# Tuning a minibinder against ANT(9)

The target is the bacterial aminoglycoside nucleotidyltransferase ANT(9): MGPKATEVIEPVPMTDIRKAIKESLPGLIASINGDERNVILTLARMWLTASTGEIRSKDLAAEWAIPQLPDEHATLLNKAREAYLGECVDKWEGMESEVAELVNHMKKSIESSLNIQLPFRIV

The starting design is a 64-residue minibinder: VARREHPRSAKGRRRHAEGLRKLAAAEAEFAELQRRGDTGPRAREVRSRIYQLRYYLRLINPNP

Computed backbone of the complex, before any changes:
């Protein structure tokens, strides 16, 4: 029979990726206080992967998501991207309501993409 | 600017380390199931959990 001398790298099946996103989403969001930059950017990564099947870095996922958001949400996601790149202060005090609304928007976009494997119908 | 540790990276590293522990536990369970020749529902569930944890760890990796 065939030998086993192969590279170990095997992609994670898409069905398991989708389940991992769905199951980790509530806990990730619940942990946002004190970790806003990371949670916001991870949501962008989840959204990109749920929508396209691709996995990209935090900054590239944010760049992908920003054009699809209303201006106020896009501004806040771009703040997270810039803080990740070291280009602005990683401070979120006074923005709790705006962060919650951005998070809710991305959560709904992720859930919609997981359900039908298509971009959210609003452009 | 290098991808240096930000002040909040410690939380991300702890989250990642917890995920690694969960993955190791799931891999140990799967290895035992394989040793017993178990290909039933539990074995399939544990394999799926391993794949899910591998993706999750990639997703939250503080050094992508």
């Amino acid at each position: 029979m065939g030998p086993k001398a192969t590279e170990v790298i095997e992609p994670v099946p898409m069905t398991d990726i989708r389940k991992a996103i769905k199951e980790s989403l509530p806990g990730l969001i619940a942990s946002i206080n004190g970790d806003e930059r990371n949670v916001i950017l991870t949501l962008a990564r989840m959204w990109l992967t749920a929508s396209t099947g691709e996995i990209r870095s935090k900054d590239l996922a944010a760049e992908w998501a920003i054009p699809q958001l209303p201006d106020e949400h896009a501004t806040l996601l771009n703040k997270a991207r810039e803080a990740y790149l070291g280009e602005c202060v990683d401070k979120w005090e006074g923005m709790e309501s705006e962060v919650a609304e951005l998070v809710n928007h991305m959560k709904k976009s992720i859930e919609s993409s997981l359900n039908i494997q298509l971009p959210f119908r609003i452009v | 600017v290098a991808r240096r540790e930000h002040p909040r990276s410690a939380k991300g590293r702890r989250r990642h380390a917890e995920g690694l522990r969960k993955l190791a536990a799931a891999e140990a369970e799967f290895a035992e199931l394989q040793r017993r020749g178990d290909t039933g529902p539990r074995a399939r569930e544990v394999r799926s959990r391993i794949y899910q944890l591998r993706y999750y760890l990639r997703l939250i990796n503080p050094n992508p």

The site on the target is largely helical. It offers hydrophobic side chains, including I17, I21, M46 and I55, alongside charged ones such as D16, R45 and the loop residue D35. The binder's first helix meets the target around N33 and D35, while its second runs from the target's D16 toward R45.

All structures and outcomes here are a model's predictions, plausible but untested by experiment. Each variant is made from the best design so far, the incumbent, and compared with it.

## 1. V1I

Introduced into the binder, V1I gives a predicted affinity that is essentially conserved. Neither valine nor the slightly larger isoleucine keeps contact with the target from the N-terminal tip, so the starting design remains the incumbent.

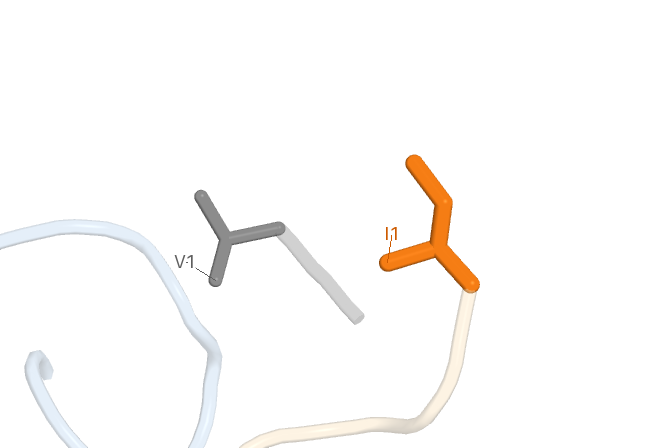
V1I, with the old binder laid onto the new pose, the old side chain gray and the new orange; target residues, blue in close-ups, are too distant to appear. Only one of the repeated predictions is pictured each time, with dashes for its possible hydrogen bonds; the text counts only contacts that most of the models share.

## 2. G19I

Modeling suggests that, upon G19I, the binder loses affinity for the target. This first-helix glycine has no lasting target contact, yet with isoleucine the binder cannot be placed reliably. The branched side chain may disturb the binder's own packing, and glycine stays.

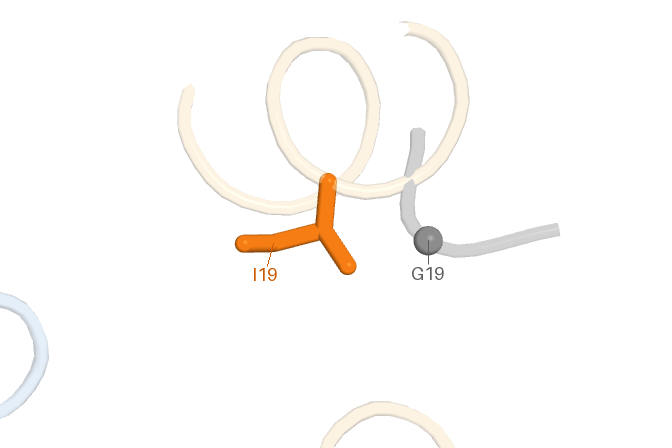
G19I, with no target residue near enough to draw.

## 3. R3V

If R3V is engineered into the binder, the target is expected to find it much the same partner. In the N-terminal loop, arginine only grazes the target's Y84, and valine holds no contact. The pose shifts and binder Y51 gains packing against target E10, but the incumbent stands.

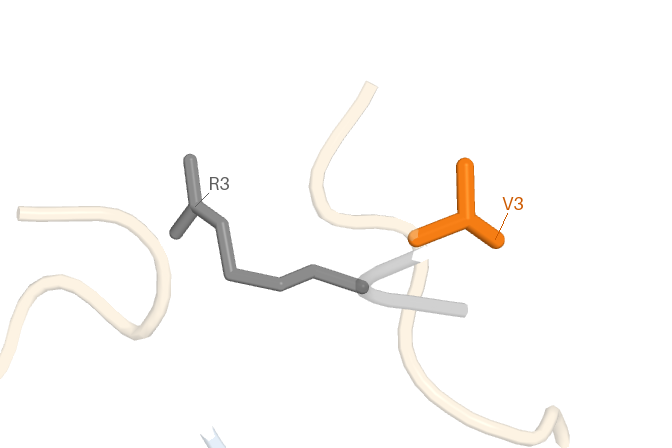
R3V, with the old binder laid onto the new pose and no target residue in range.

## 4. P64D

For P64D, the affinity prediction points up. The C-terminal proline only brushes the target's Y84, whereas aspartate forms a salt bridge with target R45 and backbone hydrogen bonds with target K58 and Y84. Packing on the target's I21 and I55 also passes from binder Y55 to L59.

A carboxylate is a natural partner for arginine, though with so much rearranging, no single bond can claim the gain. This variant becomes the incumbent.

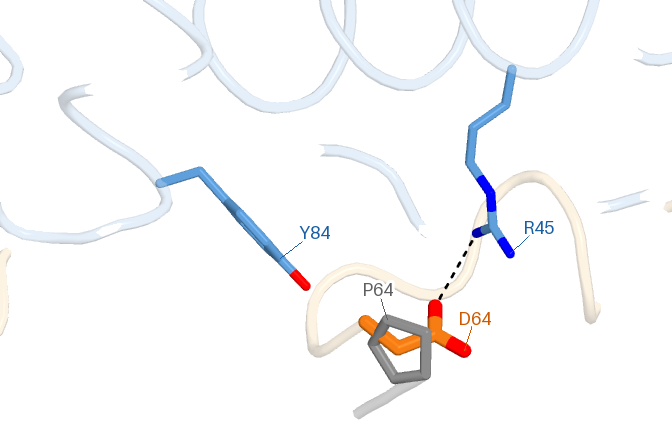
P64D beside target residues R45 and Y84.

## 5. H6F/L59F

Where H6F/L59F is made, the binder's modeled affinity is preserved. At loop position 6, phenylalanine keeps histidine's contact with target D90 and adds R37. In the second helix, F59 retains the target's I21 and R45, gives up I55 and reaches I17, M46 and T49. This largely hydrophobic patch seems to have room for a ring, but the pair brings no clear benefit and is not kept.

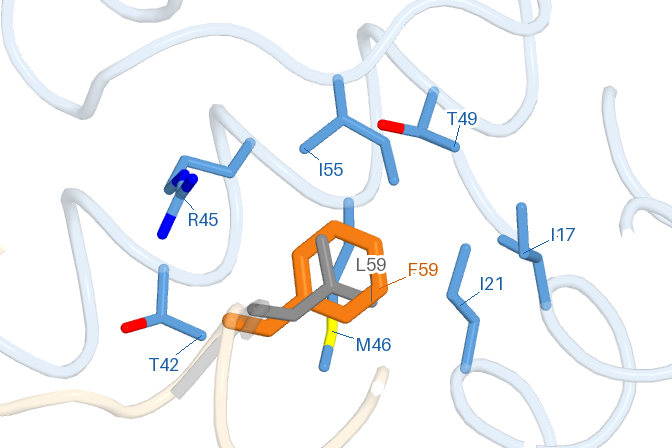
L59F among target residues I17, I21, T42, R45, M46, T49 and I55.

## 6. R15A

Predicted binding after R15A is far weaker. From the first helix, arginine lies against the target's L28, hydrogen-bonds to S31 and forms a salt bridge with D35. With alanine, the model finds no dependable binding arrangement. A methyl group offers neither the reach nor the charge for those contacts, which probably explains the loss. R15 stays.

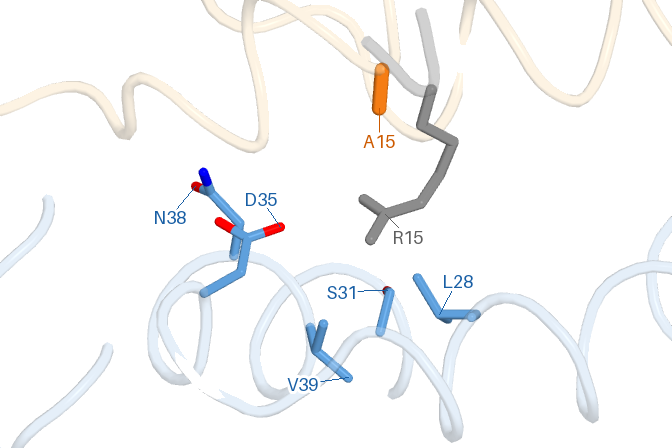
R15A with target residues L28, S31, D35, N38 and V39.

## 7. Q52E/Y56W

Introduced into the second helix, Q52E/Y56W gives a computed affinity that is severely compromised. In the incumbent, Q52 hydrogen-bonds to target D16 and rests against K19, while binder Y56 meets target S24. The variant's placement is uncertain, and it is dropped.

Glutamate may be repelled by D16, and tryptophan may be too bulky beside S24, but the two effects cannot be separated.

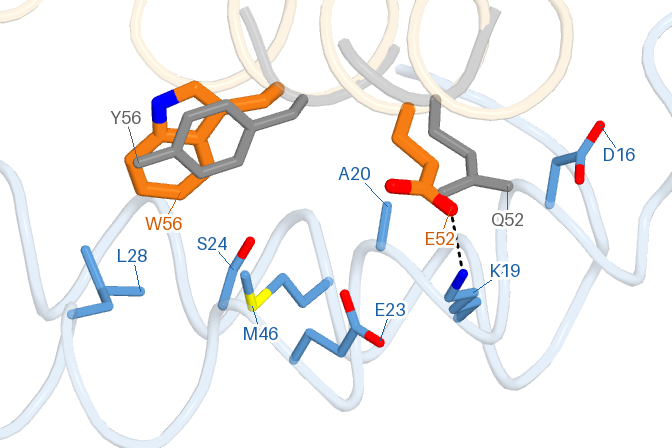
Q52E/Y56W with target residues including D16, K19, A20, E23 and S24.

## 8. K11Q/R15D

Modeling suggests that, upon K11Q/R15D, the binder loses much of its affinity. Both first-helix residues originally contact the target's S31 and D35, and K11 also hydrogen-bonds to the backbone of target N33. The variant has no convincing docked position and is discarded.

Aspartate would face D35 with a like charge. Since losing R15 alone is already very costly in the model, this says little about K11Q.

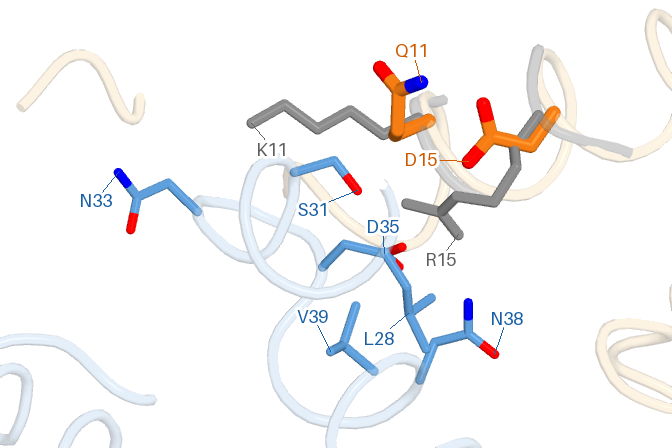
K11Q/R15D laid onto the earlier design's pose, near target residues including L28, S31, N33 and D35.

## 9. E5G/H16Q

If E5G/H16Q is engineered into the binder, the target is predicted to find it a tighter partner. Neither loop position 5 nor first-helix position 16 holds a target contact, before or after. Elsewhere, binder Q52 gains target A20, and binder Y55 leaves target D16 and takes back the target's I21 and I55 from L59.

The benefit is presumably indirect and cannot be assigned to either mutation. Both join P64D in the incumbent.

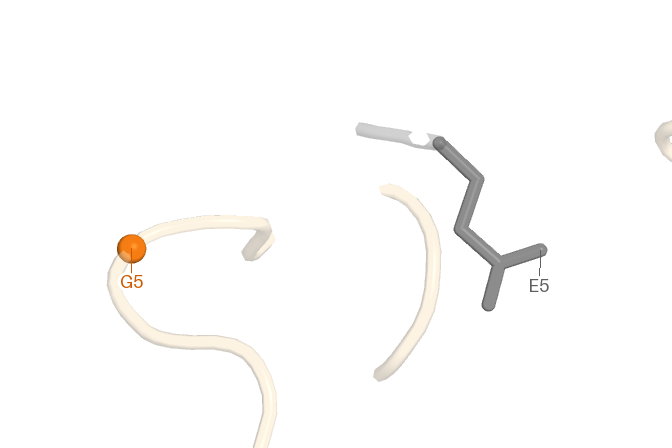
E5G, with the old binder laid onto the new pose and no target residue close enough to show.

## 10. I60V

For I60V, the affinity prediction points down. Neither side chain at this second-helix position steadily touches the target, although binder R58 loses its contact with target I9. Trimming a carbon might loosen the binder's internal packing, but the contacts leave the cause open. Isoleucine is retained.

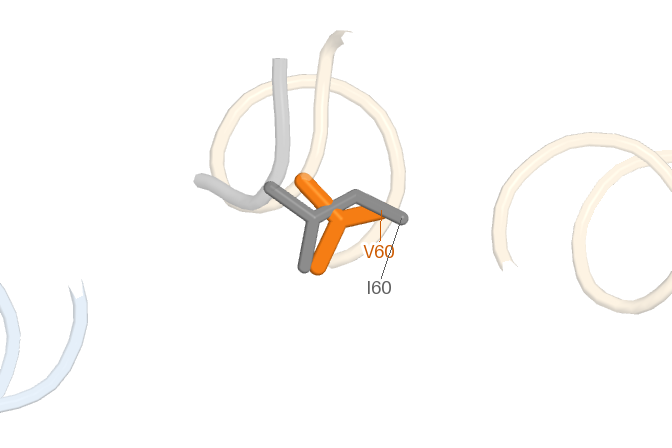
I60V, with no target residue within drawing distance.

## 11. P62Q

Where P62Q is made, computed affinity holds about level. In the C-terminal loop, proline skims the target's K58 and Y84, and glutamine skims N38 and K58. Binder D64 loses its salt bridge to target R45 and its backbone bond to K58, suggesting that neither is indispensable. The incumbent is unchanged.

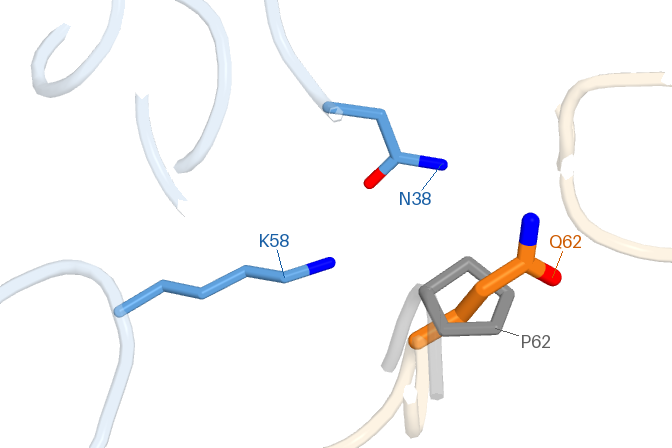
P62Q near target residues N38 and K58.

## 12. R8Q/L59R

Modeled binding after R8Q/L59R is far weaker. In the incumbent, loop residue R8 contacts the target's G34 and D35 and forms a salt bridge with D90, while binder L59 nestles against target T42, R45 and M46. The model cannot settle the variant on the target, and it is set aside.

Arginine at 59 would bring a positive charge into a hydrophobic patch beside R45. That is a plausible cause, though R8Q may contribute.

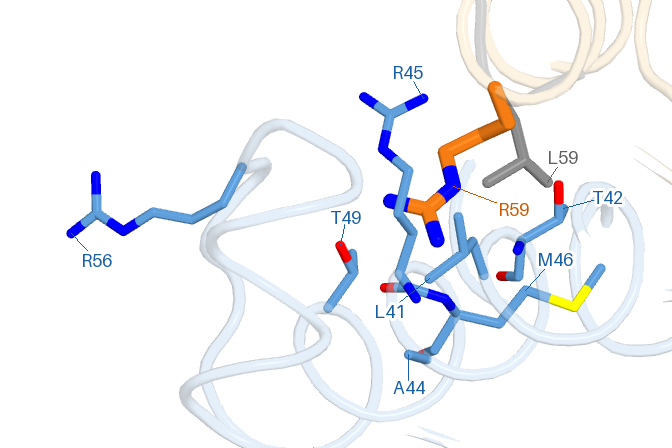
L59R laid onto the earlier design's pose, among target residues including T42, R45, M46 and T49.

## 13. R15Y/Q52R

Introduced together, R15Y/Q52R gives a predicted affinity that is sharply reduced. The original residues pair with two target aspartates, R15 with D35 and Q52 with D16, and without them no trustworthy complex emerges. Tyrosine cannot replace a salt bridge. Arginine at 52 could attract target D16 or be repelled by target K19, but losing R15 may mask either effect. Neither mutation is kept.

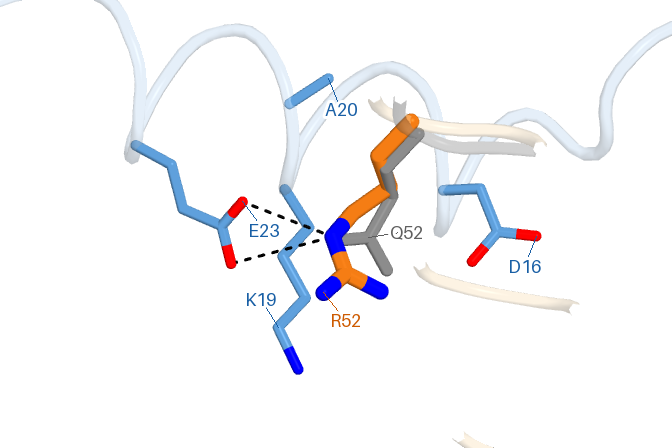
Q52R with target residues D16, K19, A20 and E23.

## 14. P62F/D64Y

Modeling suggests that, upon P62F/D64Y, the binder roughly retains its affinity. F62 only brushes target K58, and Y64 exchanges aspartate's salt bridge and backbone bonds for glancing contacts around the target's R45, K58 and Y84. Packing on target D35 passes from binder K11 to S9. The tail appears to tolerate quite different chemistries, and the incumbent keeps P62 and D64.

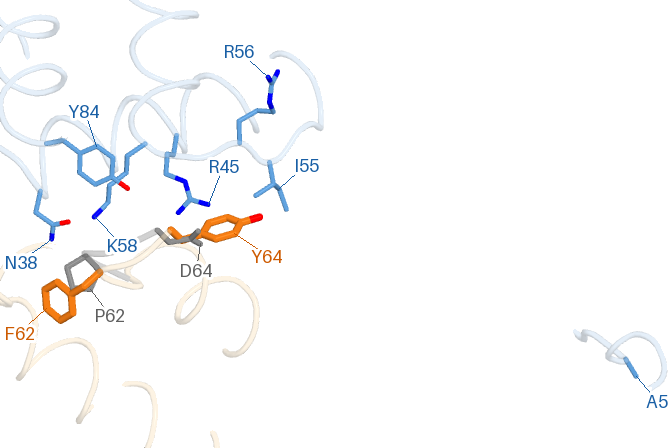
P62F/D64Y with target residues including N38, R45, R56, K58 and Y84.

## 15. Y55E

If Y55E is engineered into the binder, the target is expected to find it a much looser partner. This second-helix tyrosine covers the target's I17, A20, I21 and I55, whereas glutamate reaches only I17. Binder Q52 also loses its hydrogen bond to target D16.

A carboxylate is costly to remove from water and offers little nonpolar surface, so it probably suits this patch far less than a ring does. Tyrosine stays.

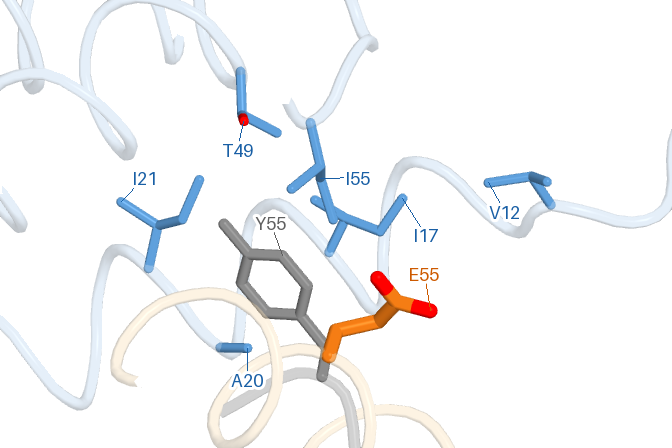
Y55E against target residues V12, I17, A20, I21, T49 and I55.

## 16. R8W

For R8W, the affinity prediction points up. Arginine's backbone bond to target G34, packing on D35 and salt bridge with D90 all disappear, and tryptophan makes no lasting target contact. Among other shifts, binder S9 replaces K11 against target D35, binder R15 gains a hydrogen bond to the backbone of target S31, and binder D64 gains a backbone bond to target K58.

The loop may be settling in a way that helps its neighbors, since tryptophan's own contacts explain nothing. R8W joins the incumbent.

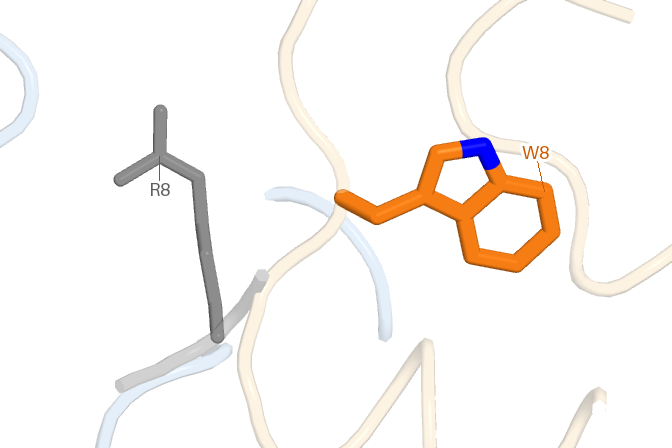
R8W, with the old binder laid onto the new pose and no target residue near enough to draw.

## 17. H6N

Where H6N is made, the binder's computed affinity slips. Histidine leans on the target's R37 and Y84 and hydrogen-bonds to the Y84 backbone, while asparagine merely grazes R37. Binder R58 and L59 gain backbone bonds to target R45, but binder K11, R15 and D64 each give up contact. A ring probably supplies packing that the smaller amide cannot, consistent with the tolerated H6F/L59F. H6 is retained.

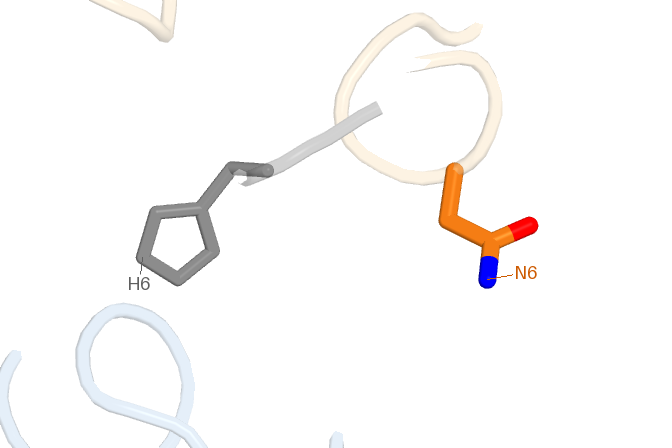
H6N, with the old binder laid onto the new pose and no target residue in drawing range.

## 18. G12A

Predicted binding after G12A is about the same. This first-helix glycine lightly touches target D35, and alanine adds only a faint contact with N38. The methyl group seems to fit without contributing much, and the incumbent stands.

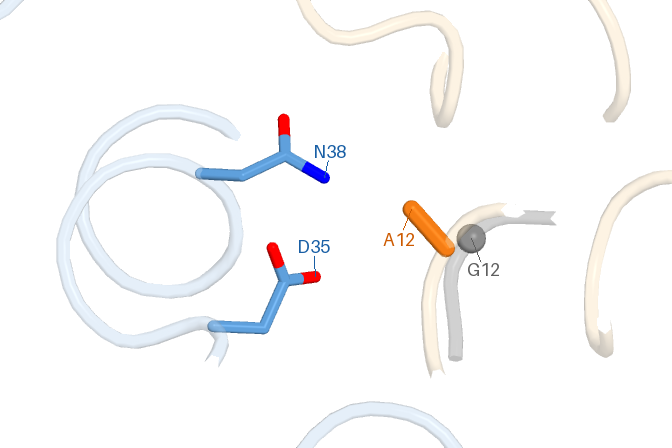
G12A beside target residues D35 and N38.

## 19. R54N

Introduced into the binder, R54N leaves modeled affinity essentially conserved. Neither residue at this second-helix position keeps contact with the target, which may be why removing the charge matters little. The mutation is not carried forward.

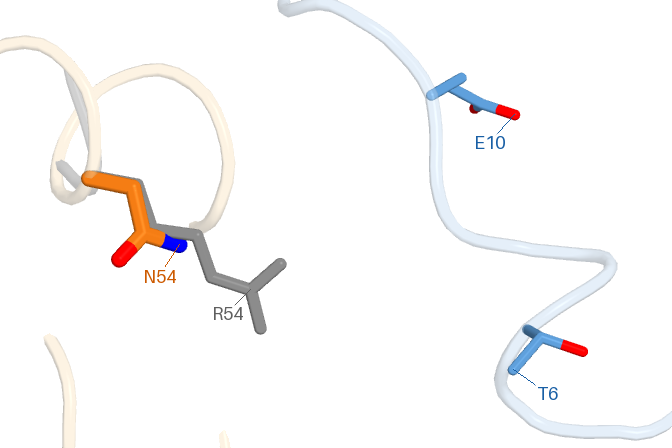
R54N with target residues T6 and E10.

## What the target wants from a binder

The best design carries E5G/R8W/H16Q/P64D. It is predicted to bind far better than the start, with a confidently modeled interface.

Its sequence is: VARRGHPWSAKGRRRQAEGLRKLAAAEAEFAELQRRGDTGPRAREVRSRIYQLRYYLRLINPND

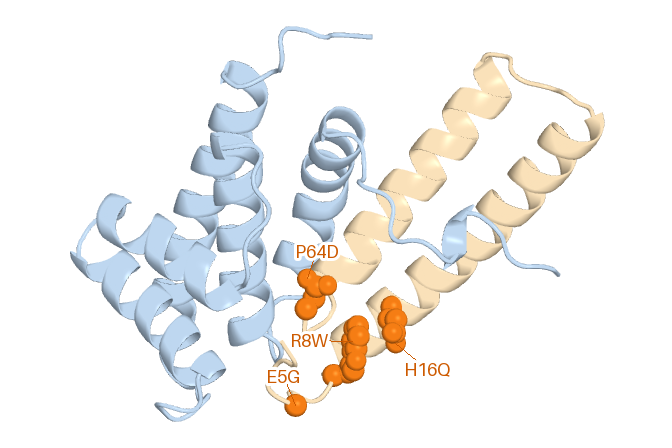
The final complex, with the target pale blue, the binder pale orange and the side chains that differ from the start as orange spheres.

The predictions favor keeping the core contacts of both helices. On the first, that means arginine at 15, long and positive enough to engage the target's L28, S31 and D35. On the second, it means tyrosine at 55, spreading its ring over the target's I17, A20, I21 and I55. Paired mutations suggest, less firmly, a neutral hydrogen-bonding side chain at 52 for target D16 and a hydrophobic one, leucine or phenylalanine, at 59 beside target R45 and M46.

Around that core, the predictions favor a ring at binder position 6, near target R37. They prefer aspartate to proline at 64, although its salt bridge appears dispensable. R8W and the E5G/H16Q pair seem to help indirectly, without steady target contacts of their own.

The predictions argue against removing R15, placing charge on the hydrophobic patch, or facing the target's aspartates with acidic residues. They also disfavor G19I and I60V, so a position that does not touch the target is not necessarily free to change.